# Designing a minibinder against an aspartate kinase

The target is an aspartate kinase from a Planctomycetia bacterium, possibly just one domain of it.

Target sequence: MEKPLITGVTYDTNQVKISIFELEDKPGIAASLFRKFAENDINIDLIVQNVSEKNQASISVTIKNEDLSVVKRVLDELDQKHVEIDTDISKISIVGAGMQTHPGVAARMFELLAEKQINIEMISTSPIRISCVIRKTNAREAVKVLHQGFDID

Starting binder, 88 residues: SPPNYLSDDSILRILFFLLQQALQSGGGISEEYQEFIIRMTEFLAERTSNPKLARLLRRQARKLRRNRKNFRDTISEFLRELREFRSQ

The predicted pose of the binder on its target:
Amino acid sequence: MEKPLITGVTYDTNQVKISIFELEDKPGIAASLFRKFAENDINIDLIVQNVSEKNQASISVTIKNEDLSVVKRVLDELDQKHVEIDTDISKISIVGAGMQTHPGVAARMFELLAEKQINIEMISTSPIRISCVIRKTNAREAVKVLHQGFDID
Amino acid sequence: SPPNYLSDDSILRILFFLLQQALQSGGGISEEYQEFIIRMTEFLAERTSNPKLARLLRRQARKLRRNRKNFRDTISEFLRELREFRSQ
Repeated sequence: MEKPLITGVTYDTNQVKISIFELEDKPGIAASLFRKFAENDINIDLIVQNVSEKNQASISVTIKNEDLSVVKRVLDELDQKHVEIDTDISKISIVGAGMQTHPGVAARMFELLAEKQINIEMISTSPIRISCVIRKTNAREAVKVLHQGFDID
Repeated sequence: SPPNYLSDDSILRILFFLLQQALQSGGGISEEYQEFIIRMTEFLAERTSNPKLARLLRRQARKLRRNRKNFRDTISEFLRELREFRSQ
């Protein structure tokens, strides 16, 4: 049996989700947003693009709480009116080796969270971590269930 | 039905991730991962309050169990049906 090399579970509640809707009507607006974010030294952690049933396009990003006021100014400068700001999220990560080469690790993470009825709003992977964005109020239970489910000492 | 469900969006994100990961693997899909996809699909079918999604997931889990030799094609069909469900 192949065992994943999981070394820890971390969480980060210093995260804000910004969702920007109606992108299908404004080609190039995403590039303008990211350019202005870079000009203002805003670090974007996760990015997810979504398409709805009417081909409505949206994008969600996460930023640190400290960058929220600058992000709001940038959105106002670009006249972005269909924006949702969500401060009640947490990023939960499992950390280890070979995270992108062991698909069973991600699947087990999702199963453990789902057993506790914890909804996953964004997913990101790298070679050393698998991250999920969840409701902030679920962060402590998510850490506990992942710690126990992966048998982390 | 249990009163504490996952949102359809969360279920779809989980399944899109797992199914797309399986299709992108270069060495084929191991029997262990095939079984995990099937079990996860069955598990999530009991976690939705949307009876249309529940029926879709149960049907797809049965198709996956019957079509192990054509698992990639069955996953591709499953993804297509999930996209159609989301677009409704």

The target's site spans helical residues from Q100 to E115, the Q117–I120 loop, and strand residues including N50 and E121–T125. All structures and effects on binding here are computed, not measured, and reflect how a structure prediction model judges the interface. Edits always refer to the binder.

## Candidate 1

Problem: How do R13L in helix 1 and S25Y in the following loop affect the starting design?

Solution: The pair ranks better and becomes the running best. R13 hydrogen-bonds to the target's N50 and E121 backbone; leucine gives up those bonds to lie along I120, E121, M122 and I123, a largely hydrophobic stretch that plausibly suits it. Y25 reaches the target's P103, where serine has no lasting contact. Either edit could be responsible.

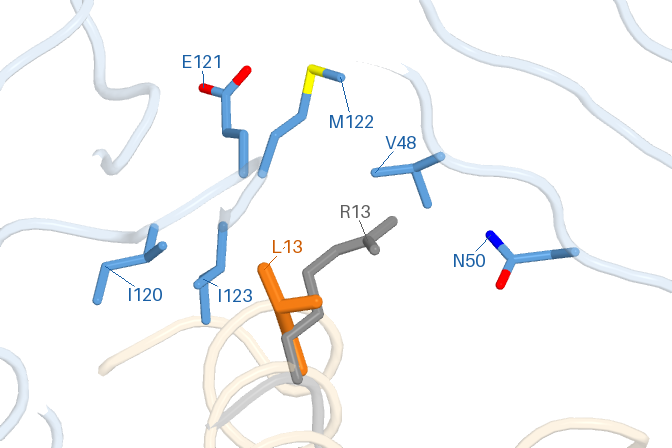
R13L beside target N50 and I120–I123, with the old side chain gray, the new one orange and target residues blue. These views use one predicted model apiece and draw its polar contacts as dashes; the text follows the consensus of the predictions, so the two can differ.

## Candidate 2

Problem: What happens when Y25L changes that loop position again?

Solution: The ranking is essentially unchanged, so Y25 stays. Leucine loses the contact with target P103, and the binder's S87 lets go of target E53. Neither contact seems essential, which hints that R13L matters more in candidate 1.

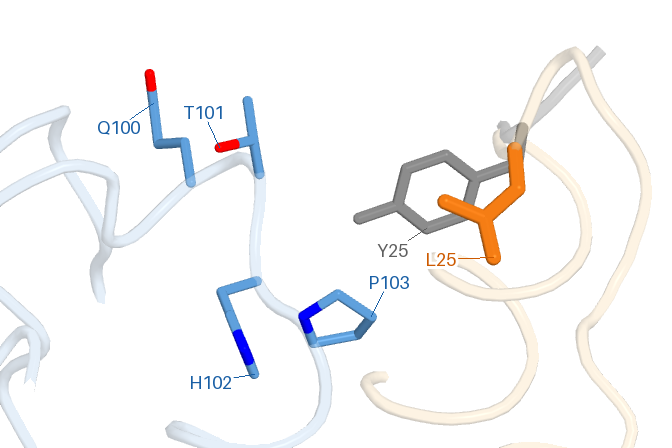
Y25L near target Q100–P103.

## Candidate 3

Problem: How does I14T in helix 1 fare?

Solution: It brings a large predicted loss. I14 rests against the target's F110 and I120, and with threonine the binder cannot be placed reliably. Threonine keeps the branching but is smaller and polar, probably a poor match for these oily neighbors.

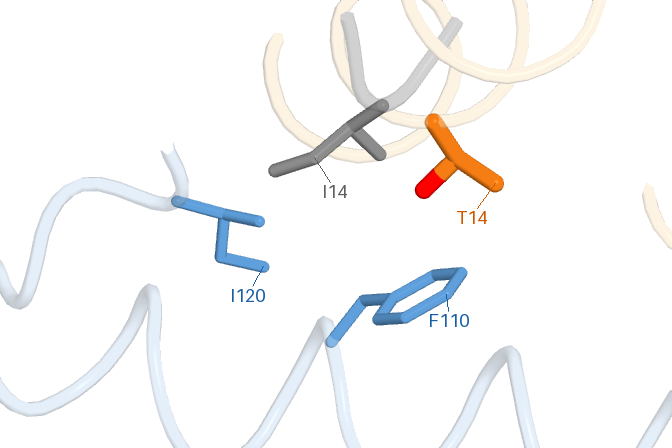
I14T beside target F110 and I120.

## Candidate 4

Problem: What follows from S10A with F17M, both in helix 1?

Solution: The candidate ranks far worse, and its position on the target is uncertain. Alanine lacks the hydroxyl of S10, which hydrogen-bonds to the target's I120 backbone. Methionine replaces a rigid ring that covers target A106, F110, I123 and T125. Either change could explain the result.

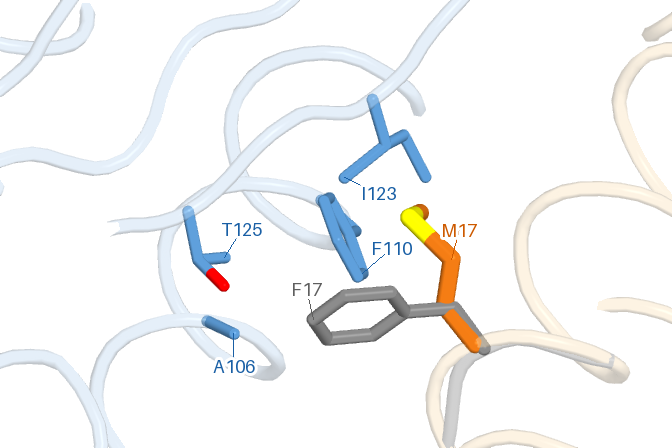
F17M overlaid on the earlier design's pose, near target A106, F110, I123 and T125.

## Candidate 5

Problem: What do M40L in helix 2 and S87F in helix 4 do?

Solution: They make little predicted difference and are not kept. L40 retains methionine's contact with target E111 but loses F110, while F87 trades a hydrogen bond to target E53 for contact with S52. Both positions seem tolerant, unless the effects cancel.

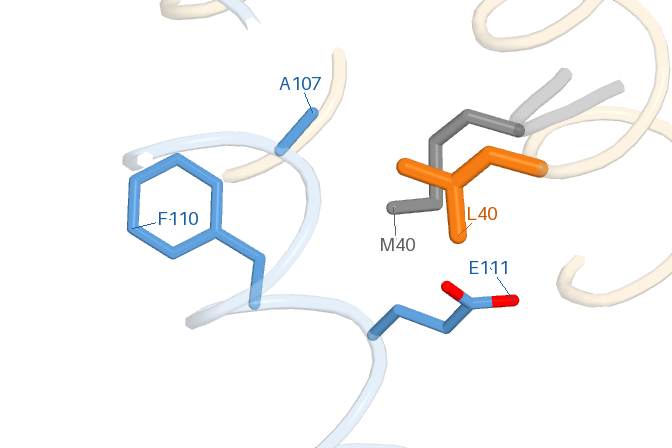
M40L near target A107, F110 and E111.

## Candidate 6

Problem: How does M40Y alone compare with the running best?

Solution: It is expected to hurt. Tyrosine touches the target's F110 and E111, as methionine does, and adds hydrogen bonds to their backbone. The contacts do not explain the loss, though a bulky, stiff ring may fit awkwardly against this helix.

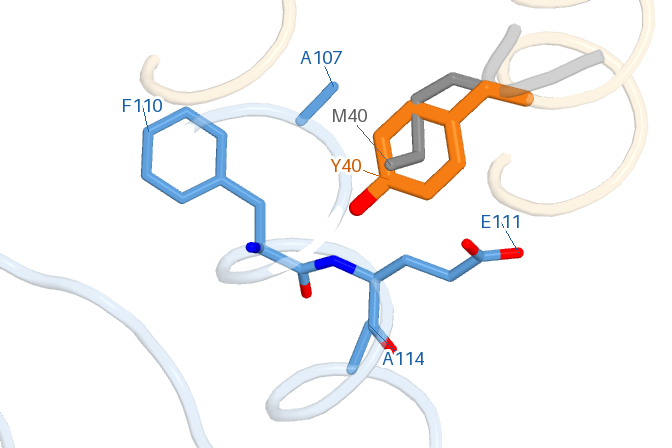
M40Y beside target A107, F110, E111 and A114.

## Candidate 7

Problem: What comes of combining S10T and Y25R?

Solution: The combination ranks worse. T10 keeps serine's hydrogen bond to the target's I120 backbone, adds one to N119 and nestles against I120. R25 only grazes target Q100 and P103, replacing tyrosine's steadier hold on P103. The binder's M40 also loses target F110. The blame cannot be assigned from this pair alone.

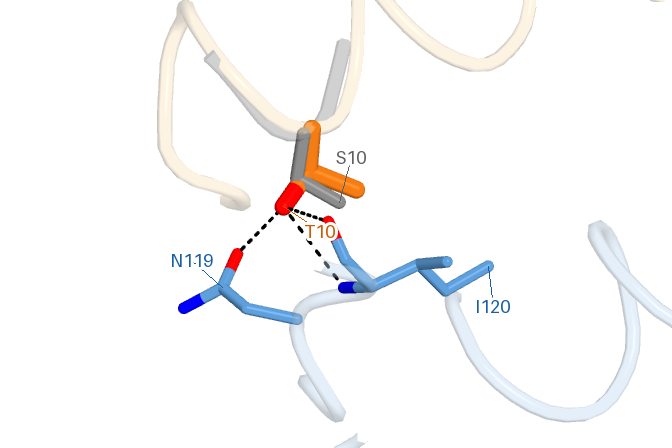
S10T beside target N119 and I120.

## Candidate 8

Problem: What if S10T is paired with F36T in helix 2?

Solution: This is a predicted gain, and both edits enter the running best. T10 engages target N119 and I120 as in candidate 7. F36 lies against the target's G104 and A107, which the smaller threonine merely brushes, and the binder's F43 gains target E111. Neither edit is isolated, but the contrast casts suspicion on Y25R in candidate 7.

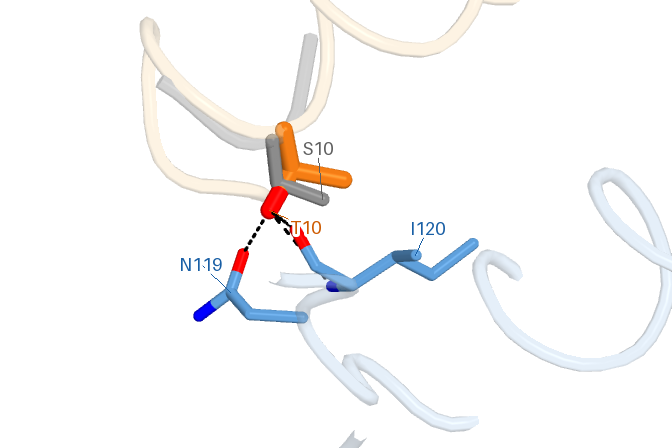
S10T with target loop residues N119 and I120.

## Candidate 9

Problem: Does F78Q in helix 4 change anything?

Solution: The ranking holds about level, and F78 stays. Neither side chain makes lasting contact with the target, which probably explains why a polar replacement passes unnoticed.

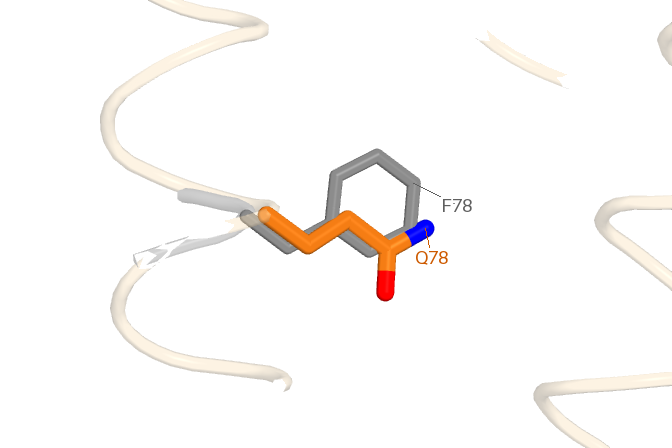
F78Q, with no target residue close enough to draw.

## Candidate 10

Problem: How do F43W in helix 2 and Q88E at the C-terminus fare?

Solution: Together they are expected to hurt badly. W43 meets the same target residues as phenylalanine, E111, A114 and E115, while E88 loses glutamine's faint touch on target E53. These contacts leave the drop unexplained; tryptophan's bulk or repulsion between glutamates might contribute.

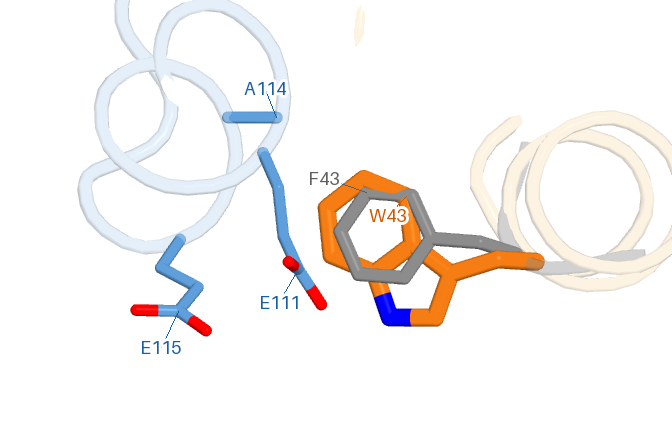
F43W against target E111, A114 and E115.

## Candidate 11

Problem: What is the effect of T10V with I14Y?

Solution: A large predicted loss follows, with no dependable placement of the binder. Valine mimics threonine's shape but lacks its hydroxyl for bonding to the target's N119–I120 loop. Tyrosine may crowd the space isoleucine fills by target F110 and I120. Their separate effects are unknown.

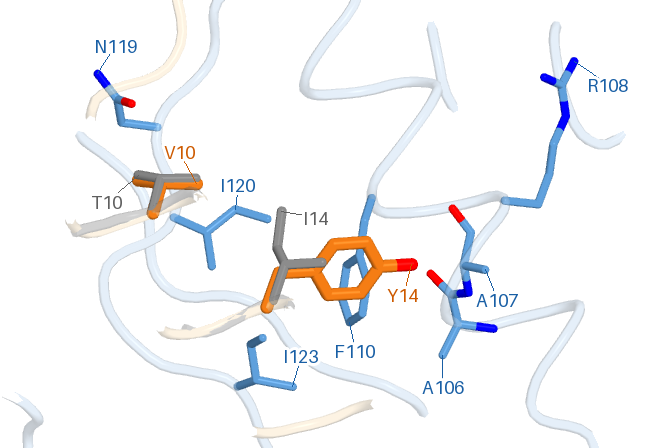
I14Y and T10V overlaid on the earlier design's pose, near target F110, N119 and I120.

## Candidate 12

Problem: What do N4F and L6V do in the N-terminal loop?

Solution: They rank far worse. F4 still touches target Q117 but loses asparagine's hydrogen bond to the E115 backbone. The shorter V6 keeps target A114 but misses Q117 and N119, which leucine reaches. Together they probably loosen the loop's grip.

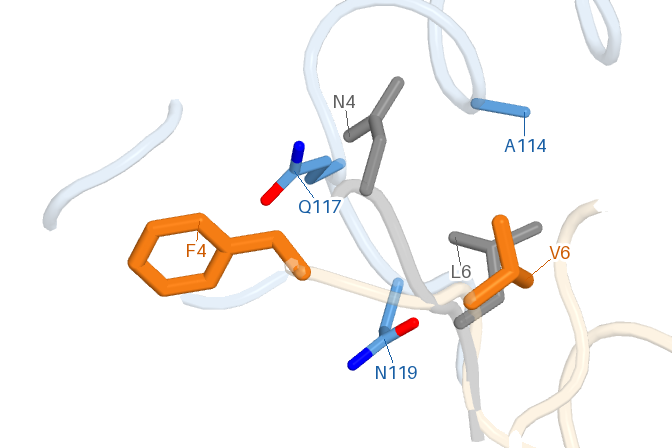
N4F and L6V near target A114, Q117 and N119, with the old binder overlaid on the new pose.

## Candidate 13

Problem: How does I14L with Q88R compare?

Solution: The predicted loss is large. L14 keeps target F110 but loses I120, and R88 drops a marginal contact with target E53. Given candidate 3, a need for isoleucine's particular shape is the likelier explanation, although Q88R cannot be excluded.

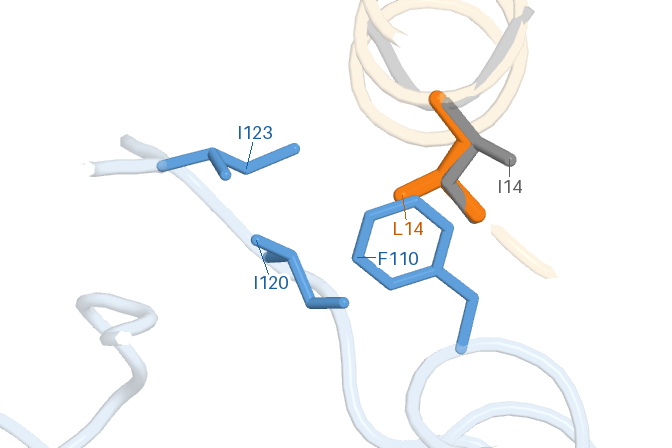
I14L near target F110, I120 and I123.

## Candidate 14

Problem: What happens with F17M and F43A together?

Solution: The design ranks far worse. M17 holds the target's F110 and I123 but loses T125, while A43 gives up E111, A114 and E115. The binder also shifts on the target. Removing both rings probably weakens the support from both helices, in unknown shares.

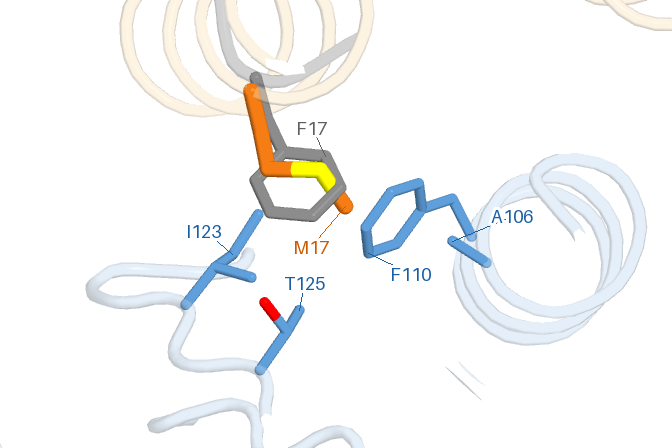
F17M near target A106, F110, I123 and T125.

## Candidate 15

Problem: How does L18F in helix 1 fare?

Solution: It is expected to help and becomes the running best. Phenylalanine keeps leucine's contacts with target A107 and F110 and extends to P103 and A106, plausibly covering this nonpolar helix face more fully. The binder's E32 and T36 also settle against P103, while its F43 loses target E115.

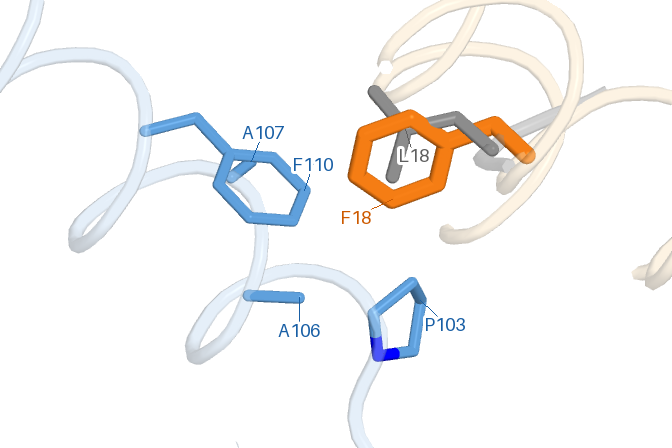
L18F against target P103, A106, A107 and F110.

## The final design

Candidate 15 is the overall best, carrying S10T, R13L, L18F, S25Y and F36T. It ranks far better than the start, with a confidently predicted interface.

Final sequence: SPPNYLSDDTILLILFFFLQQALQYGGGISEEYQETIIRMTEFLAERTSNPKLARLLRRQARKLRRNRKNFRDTISEFLRELREFRSQ

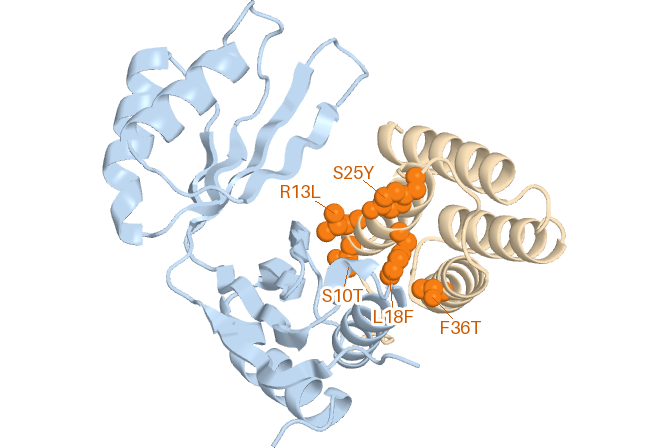
The final complex, with the target pale blue, the binder pale orange and side chains that differ from the start as orange spheres.

## What this target wants

The predictions favor a hydrophobic face on binder helix 1: L13 along the target's I120–I123, I14 against F110 and I120, F17 over F110, I123 and T125, and F18 on the helix from P103 to F110. Beside that face, they favor a small hydroxyl side chain at binder position 10, bonding to the target's N119–I120 loop.

At the edges, the favored binder keeps polar N4 and hydrophobic L6 by target Q117, a medium-sized nonpolar residue at 40, and F43 by target E111 and A114. A small threonine suffices at 36, and position 78 appears to matter little.

The clearest things to avoid are threonine at binder position 14 and tyrosine at 40, each a predicted loss on its own. Evidence from paired edits also cautions against other replacements of I14, removing the hydroxyl at 10, replacing F17 or F43, changing N4 and L6 together, and placing arginine at 25.